# Mutating a nanobody against a PemK/MazF family toxin

The target is a PemK/MazF family toxin from a type II toxin-antitoxin system of a Planctomycetota bacterium. Its site combines helices, strands and loops, with hydrophobic side chains lying among charged ones.

Target sequence: MSFMPGDIVLISHAPYTNRLSAKARPCLVISGFQFNENGPDLFLAPISSVIRYGDTKQVVIESSDASFADTGLRVRSAIKCGAIFAYSKSQVCRKLGLVQSQILEQVTNKVIDILTTD

Starting nanobody: QVQLVESGGGLVQAGGSLRLSCVVSGSISNIYNMGWYRQAPGKQRELVAAIHSGGRTYYVDSVKGRFTISKDNAKKTVYLQMNSLKPEDTADYFCNLERRTYNNEQVWGQGTQVTVSS

Backbone model:
């Protein structure tokens, strides 16, 4: 199974979620195609319906967007750019959907800012 | 029910060009990505290029700058333009479609042979 940046995947154990939950969690693939293809891991950003107003480390996916149906998400959600983590490709439950290039670009820029801004 | 039919393969001299076509028949709903794979004799099938449903394209390193994947939604057709062909590009080329279904269904074509002579 090949993974592309901008894919939304389901995983059973995200680092900051309740580990007792049986529900799979949506995450955005933010790692580049060559990294994804050539190694065993992905870098993921978790996606949550809990949106913290004023939080500059998230990118919101509006349910009113024309591309929302392509995400496979059920409700307005936020990509948590400050909570990126590595995850094994072999442990991904399935691919759920994808985001538009504009959303992926916003997330990428946010992650870069988080890593580089003092 | 979805079927994929490849065409455009053949014999070509090194440095030459070919354009592969993959026509999709049947339902095209919930397409995640489409791509081209190749398999040389005695080797495993490997990804060559992919096009995400959002239009983003991805290439393995060995074909970057030489191959271009594209699609024509009106014709339900995915293309692989192959330029600067090398003997190492000799293989059966297969079109692939991945759906955003419960099981991430993949559909394969029957393949088209590309032979690059020196």
């Amino acid at each position: 199974m090949s993974f592309m940046p901008g894919d939304i995947v389901l995983i059973s154990h995200a680092p900051y979620t309740n580990r007792l939950s049986a529900k799979a969690r949506p995450c955005l693939v933010i790692s580049g195609f060559q990294f994804n293809e050539n190694g065993p891991d992905l870098f993921l950003a978790p996606i949550s319906s809990v949106i913290r107003y004023g939080d500059t480390k998230q990118v919101v996916i509006e349910s009113s967007d024309a591309s929302f149906a392509d995400t496979g998400l059920r409700v307005r959600s936020a990509i948590k750019c400050g909570a990126i983590f590595a995850y094994s490709k072999s442990q991904v439950c399935r691919k759920l959907g994808l985001v538009q290039s504009q959303i992926l670009e916003q997330v990428t820029n946010k992650v870069i800012d988080i890593l580089t801004t003092d | 029910q979805v079927q994929l039919v490849e065409s455009g393969g053949g014999l070509v001299q090194a440095g030459g060009s070919l354009r592969l076509s993959c026509v999709v028949s049947g339902s095209i709903s919930n397409i995640y990505n489409m791509g081209w794979y190749r398999q040389a004799p005695g080797k495993q099938r490997e990804l060559v290029a992919a096009i995400h449903s959002g239009g983003r394209t991805y290439y393995v390193d060995s074909v970057k700058g030489r191959f271009t994947i594209s699609k024509d939604n009106a014709k339900k057709t995915v293309y692989l333009q192959m330029n600067s062909l090398k003997p190492e590009d000799t293989a059966d080329y297969f079109c692939n479609l991945e759906r955003r279904t419960y099981n991430n269904e993949q559909v394969w074509g029957q393949g088209t042979q590309v032979t690059v002579s020196s």

Numbering runs sequentially along each chain, without an antibody scheme. The binder's CDR1 loop starts out against target Asp7, Lys95 and Gly97, its CDR2 against Met4, Pro5, Phe33 and Ser101, and its CDR3 against Asp70 and Lys95. All structures and binding outcomes here are computational estimates, and none has been measured. Each step mutates the working design, meaning the best one so far, and is compared with it.

## Step 1: A50P

Binder Ala50, in CDR2, only grazes target Met4. What happens when it becomes proline?

Prediction: The mutation is advantageous. Pro50 rests against both Met4 and Phe33 of the target, so its compact ring probably fills space that a methyl group leaves open. A50P joins the working design.

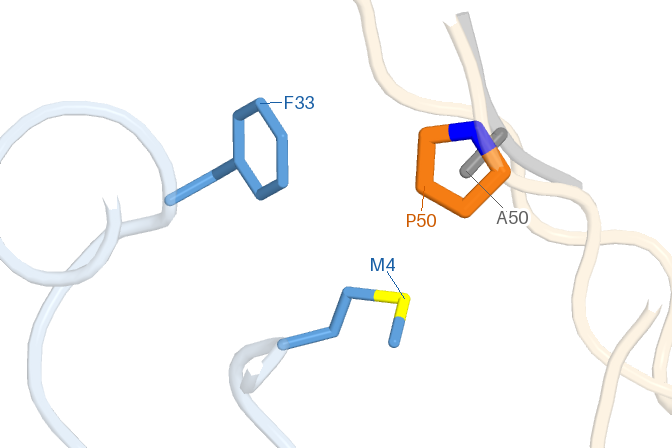
A50P beside target Met4 and Phe33, with the old side chain gray, the new one orange and target residues blue. The close-ups each come from a single predicted structure, whose polar contacts are dashed; the description keeps to bonds found in a majority of the models.

## Step 2: H52Y

In CDR2, binder His52 touches target Met4 and Leu98 and hydrogen-bonds to Asp7. How does tyrosine compare?

Prediction: The swap is tolerated, with no clear change. Tyr52 keeps the same partners, suggesting that one polar aromatic can stand in for the other, while contacts elsewhere are both gained and lost. The working design stays as it is.

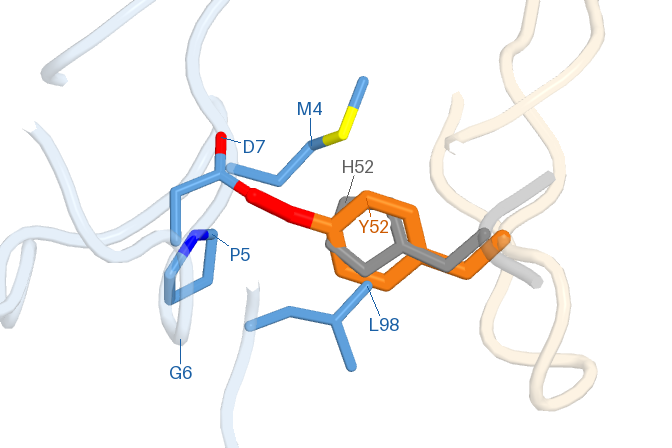
H52Y near target Met4, Asp7 and Leu98.

## Step 3: N33H/H52T

Binder Asn33, in CDR1, brushes target Met4 and Lys95, while His52 contacts target Met4, Leu98 and Asp7. What follows from histidine at 33 and threonine at 52?

Prediction: Together they are advantageous. His33 lies against target Met4 and takes over the hydrogen bond to Asp7, and Thr52 retains contact with Met4. The pair may fit around the methionine better, though neither mutation can be credited alone. Both are carried forward.

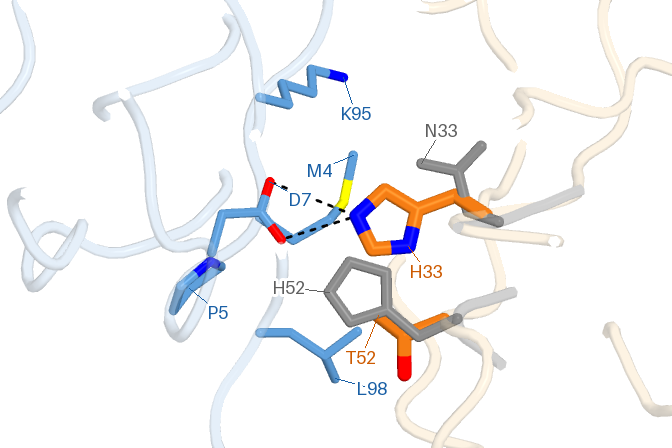
N33H/H52T with target Met4, Asp7, Lys95 and Leu98.

## Step 4: E98K

Binder Glu98, in CDR3, lies against target Lys95 and forms a salt bridge with it. What does reversing its charge do?

Prediction: Lysine is severely damaging. The variant cannot be placed reliably on the target, so its contacts are unknown. A likely cause is that attraction gives way to repulsion between two positive side chains. Glu98 stays.

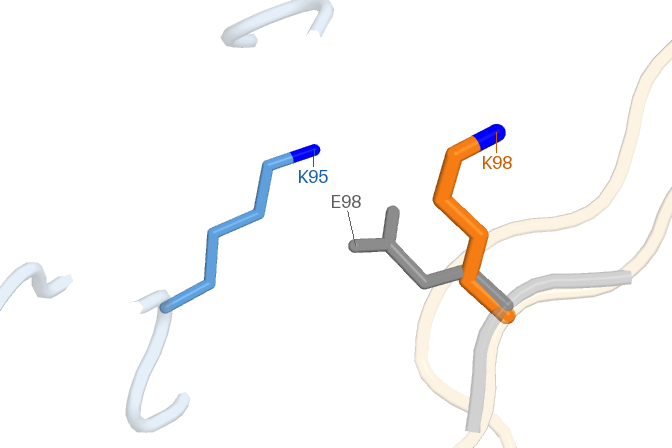
E98K laid onto the earlier design's pose, beside target Lys95.

## Step 5: Y58P

The ring of binder Tyr58, in CDR2, sits on target Met4, Pro5 and Phe33. How does proline's ring fare there?

Prediction: This mutation is highly damaging, and Tyr58 is kept. No dependable arrangement of the complex emerges. Proline presumably covers less of the hydrophobic patch, and its constrained backbone may also disturb the binder locally.

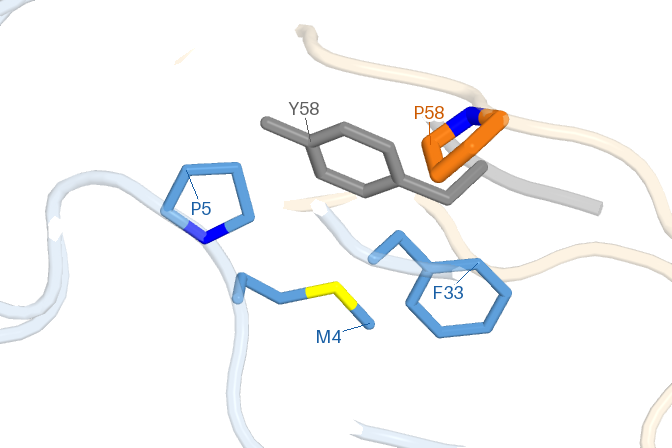
Y58P with target Met4, Pro5 and Phe33.

## Step 6: Y102K

Binder Tyr102, in CDR3, makes only glancing contact with target Arg94. What if it becomes lysine?

Prediction: Lysine is tolerated, leaving the design about level. It too only skims target Arg94, although the backbone of binder Thr101 loses a hydrogen bond to that residue. The new charge may be too exposed to water to matter much. The mutation is not adopted.

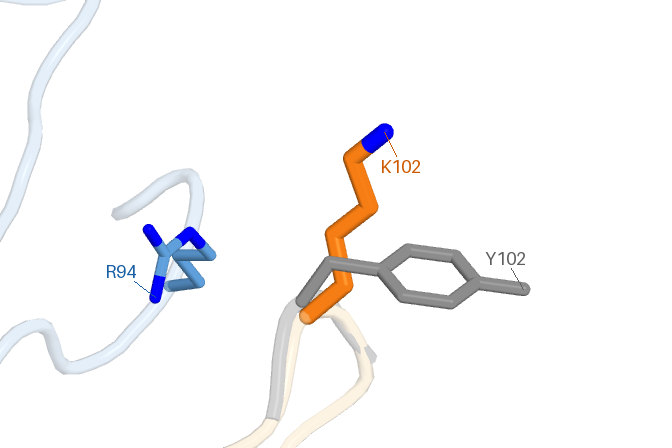
Y102K next to target Arg94.

## Step 7: Y32L

Binder Tyr32, in CDR1, lies across target Lys95, Gly97 and Leu98, hydrogen-bonding to Asp7 and the Gly97 backbone. What is the effect of leucine?

Prediction: Leucine is strongly advantageous. It gives up those hydrogen bonds but keeps the packing, and binder Arg100 gains a hydrogen bond to the backbone of target Ala69. A branched hydrocarbon may suit this strand better than a long ring with a hydroxyl, since burying a polar group costs it its bonds to water. Y32L enters the working design.

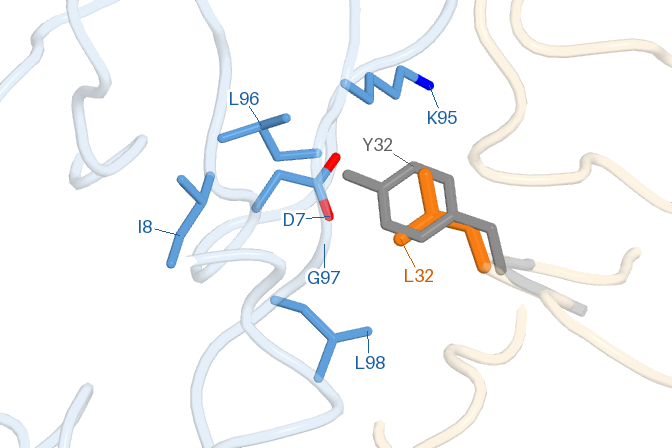
Y32L among target Asp7, Lys95, Gly97 and Leu98.

## Step 8: Y102P

Binder Tyr102 still sits at the fringe of target Arg94. Does proline make a difference?

Prediction: The change is tolerated and essentially neutral. The Pro102 backbone hydrogen-bonds to target Arg94, yet that contact brings no evident benefit. The tyrosine ring seems to contribute little, and the working design is unchanged.

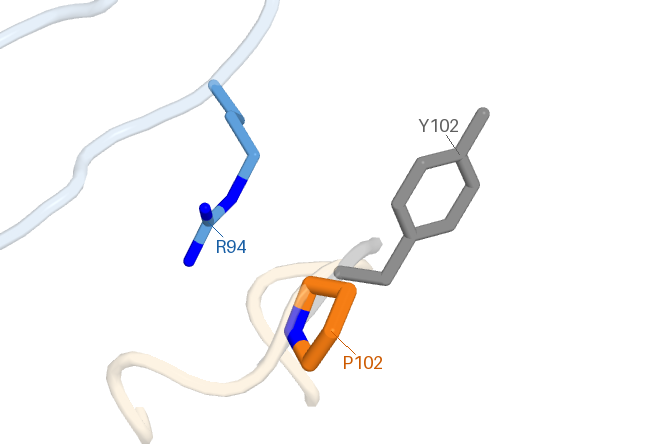
Y102P beside target Arg94.

## Step 9: L32P/R100K

Binder Leu32 covers target Lys95, Gly97 and Leu98. In CDR3, binder Arg100 touches target Asp70 and Leu96, hydrogen-bonds to the backbones of Ala69 and Asp70, and bonds to Arg94 through its own backbone. What do proline at 32 and lysine at 100 bring?

Prediction: The combination is very damaging and is discarded. Pro32 scarcely reaches target Leu98, and Lys100 only brushes target Ala69, Gly72 and Leu96. Lysine keeps the charge but lacks arginine's broad array of hydrogen-bond donors, while proline has less reach than leucine. Either or both could be responsible.

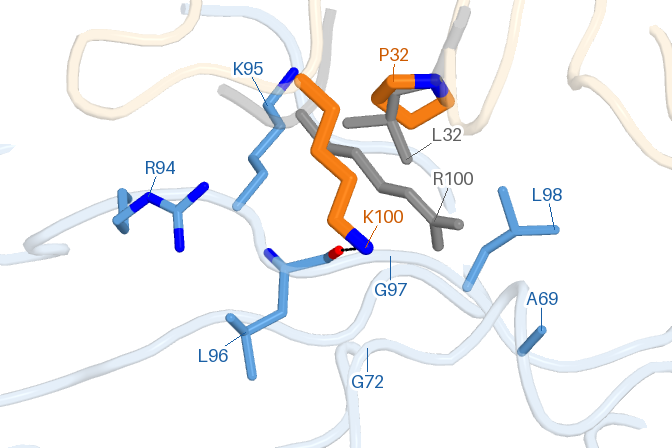
L32P/R100K with target Ala69, Gly72 and Arg94 through Leu98.

## Step 10: Y102E

Target Arg94 is positively charged, and binder Tyr102 just grazes it. What does a negative glutamate do in the tyrosine's place?

Prediction: Glutamate is tolerated, with no real gain or loss. Glu102 hardly meets target Arg94 and forms no salt bridge, suggesting that opposite charges need suitable geometry to help. Tyr102 remains.

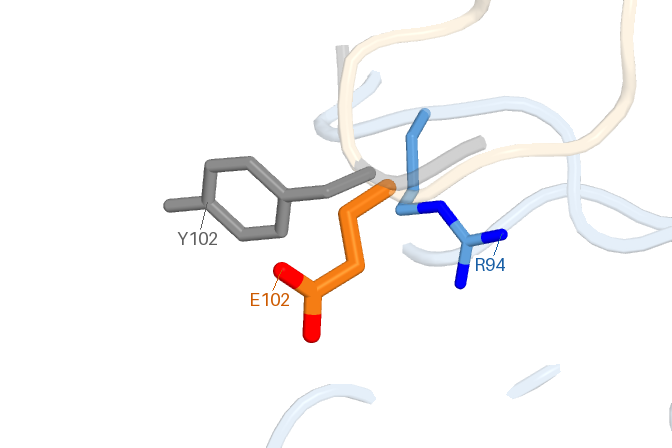
Y102E near target Arg94.

## Step 11: Y58P

With Leu32 now in the binder, Tyr58 still rests on target Met4, Pro5 and Phe33. How does proline fare in this background?

Prediction: It is again severely damaging and is rejected. Pro58 touches target Met4 and Phe33 but misses Pro5, and binder Arg56 loses its hydrogen bonds to target Ser101 and the Val99 backbone. The disturbance appears to spread along CDR2.

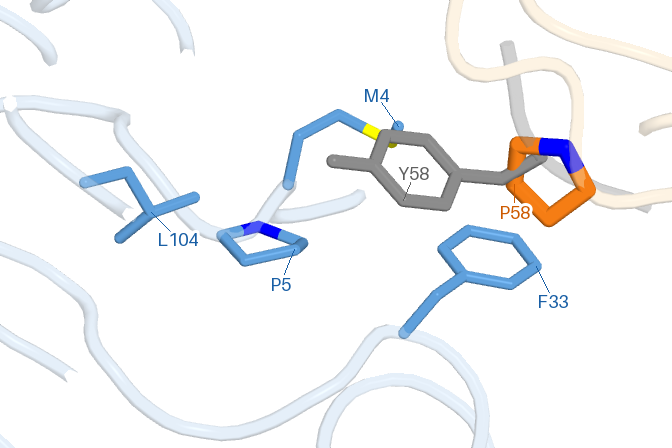
Y58P among target Met4, Pro5, Phe33 and Leu104.

## Step 12: L32V

Binder Leu32 spans target Lys95, Gly97 and Leu98. What happens with valine, another branched hydrophobic residue?

Prediction: Valine is damaging. Of those target partners it keeps only Gly97, probably because it is a carbon shorter and cannot reach as far along the strand. The working design retains Leu32.

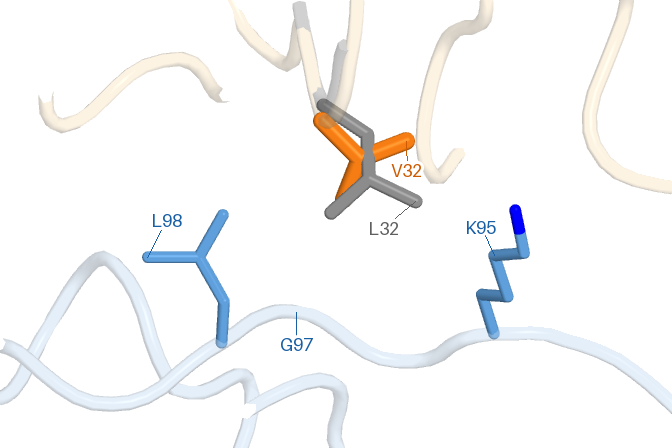
L32V against target Lys95, Gly97 and Leu98.

## Step 13: P50L

Binder Pro50 nestles against target Met4 and Phe33. How does the larger leucine do?

Prediction: The substitution is heavily damaging. Leu50 touches only target Met4, and binder Val60 also loses target Phe33, although binder Tyr58 gains a hydrogen bond to the target's Pro5 backbone. Extra bulk or the loss of proline's rigidity may unsettle the fit. Pro50 is kept.

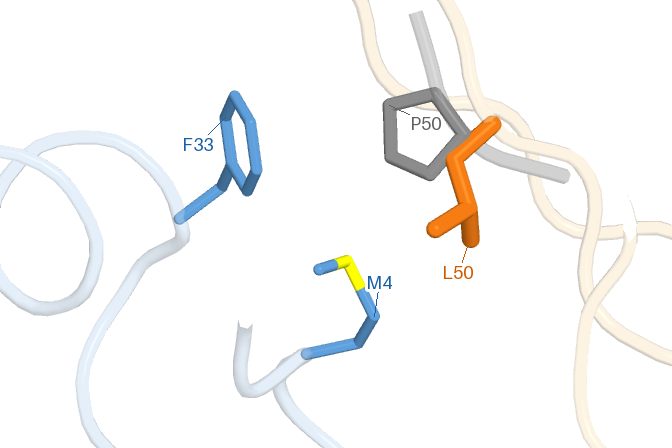
P50L beside target Met4 and Phe33.

## Step 14: Y58N

Binder Tyr58 presents an aromatic face to target Met4, Pro5 and Phe33. What if a small amide replaces it?

Prediction: Asparagine is damaging and is not retained. It contacts target Met4 and Phe33 but not Pro5. Binder Val60 parts from target Phe33, while binder Thr52 picks up target Leu98. As with proline, reduced coverage of the hydrophobic patch is a plausible cause.

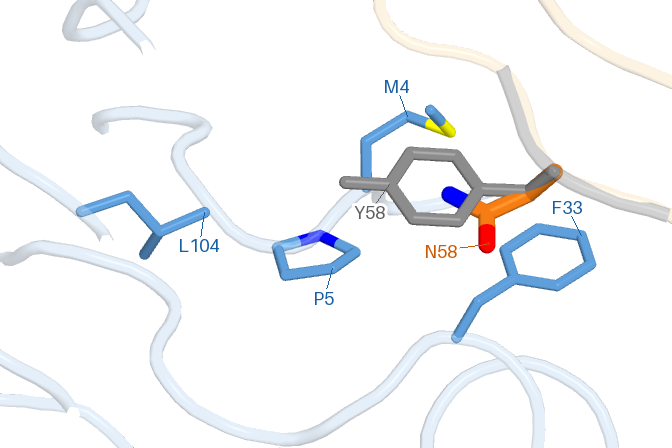
Y58N with target Met4, Pro5, Phe33 and Leu104.

## Step 15: P50L/Y58N

Binder Pro50 and Tyr58 share target Met4 and Phe33, and the tyrosine also reaches Pro5. What results when one grows and the other shrinks?

Prediction: The pair is strongly damaging. Both new residues touch target Met4 and Phe33, and binder Thr52 gains target Leu98. However, position 58 loses target Pro5, binder Val60 loses target Phe33, and binder Arg56 no longer bonds to target Ser101. Bulk at 50 apparently cannot replace the ring at 58. Neither mutation is kept.

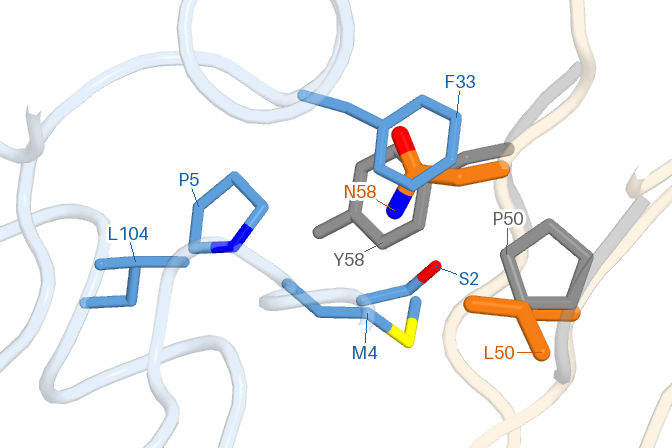
P50L/Y58N around target Met4, Pro5 and Phe33.

## Step 16: R56Y

Binder Arg56, in CDR2, hydrogen-bonds to target Ser101 and the backbones of Pro5 and Val99, and leans on Leu104. What does tyrosine do here?

Prediction: Tyrosine is highly damaging, so Arg56 stays. Tyr56 settles on target Pro5 and Phe33 with none of arginine's hydrogen bonds. Binder Tyr58 loses target Met4 and Pro5, and binder Pro50 loses target Phe33. New contacts, including a backbone hydrogen bond between binder Gly54 and target Ser101, do not appear to compensate. The ring probably removes a polar anchor and crowds its neighbors as well.

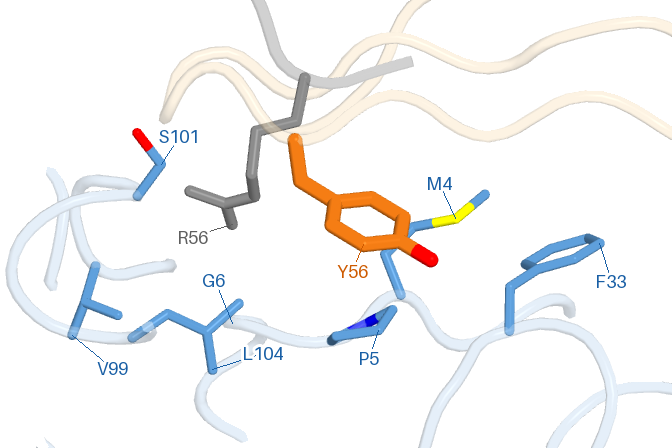
R56Y among target Pro5, Phe33, Val99, Ser101 and Leu104.

## The design with Y32L/N33H/A50P/H52T

The best design overall is the one reached in step 7. Its mutations together are predicted to be strongly advantageous over the starting nanobody, and its interface is modelled with confidence.

Final sequence: QVQLVESGGGLVQAGGSLRLSCVVSGSISNILHMGWYRQAPGKQRELVAPITSGGRTYYVDSVKGRFTISKDNAKKTVYLQMNSLKPEDTADYFCNLERRTYNNEQVWGQGTQVTVSS

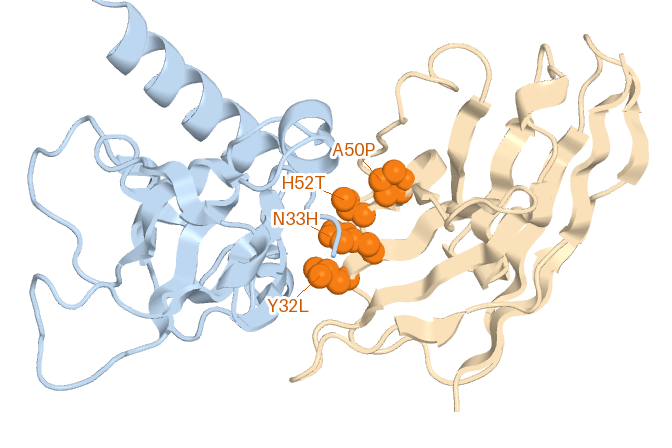
The whole final complex, with the target pale blue, the binder pale orange and the side chains of Y32L/N33H/A50P/H52T as orange spheres.

## What this target wants from a binder

The predictions favor closely fitted hydrophobic contact in two places. On the target's Met4, Pro5 and Phe33 patch, they prefer compact proline at binder position 50 and a broad tyrosine ring at 58, supported by framework Leu47 and Val60. Along target Lys95, Gly97 and Leu98, they prefer leucine at binder position 32 over both tyrosine and valine.

Around that packing, they favor well-placed polar groups: binder Arg56 bonding to the target backbone and Ser101, and acidic binder Glu98 facing target Lys95. Binder His33 and Thr52 are favored as a pair, with the histidine bonding to target Asp7. Binder Arg100 engages the target backbone at Ala69 and Asp70, though its contribution is never isolated. Binder position 102 accepts lysine, proline or glutamate with little predicted effect.

The predictions argue against a positive charge at binder position 98, leucine at 50, small replacements for the ring at 58, tyrosine at 56 and the L32P/R100K pair. They also favor judging a hydrogen bond in its setting, since Y32L and R56Y both give up hydrogen bonds yet move predicted binding in opposite directions.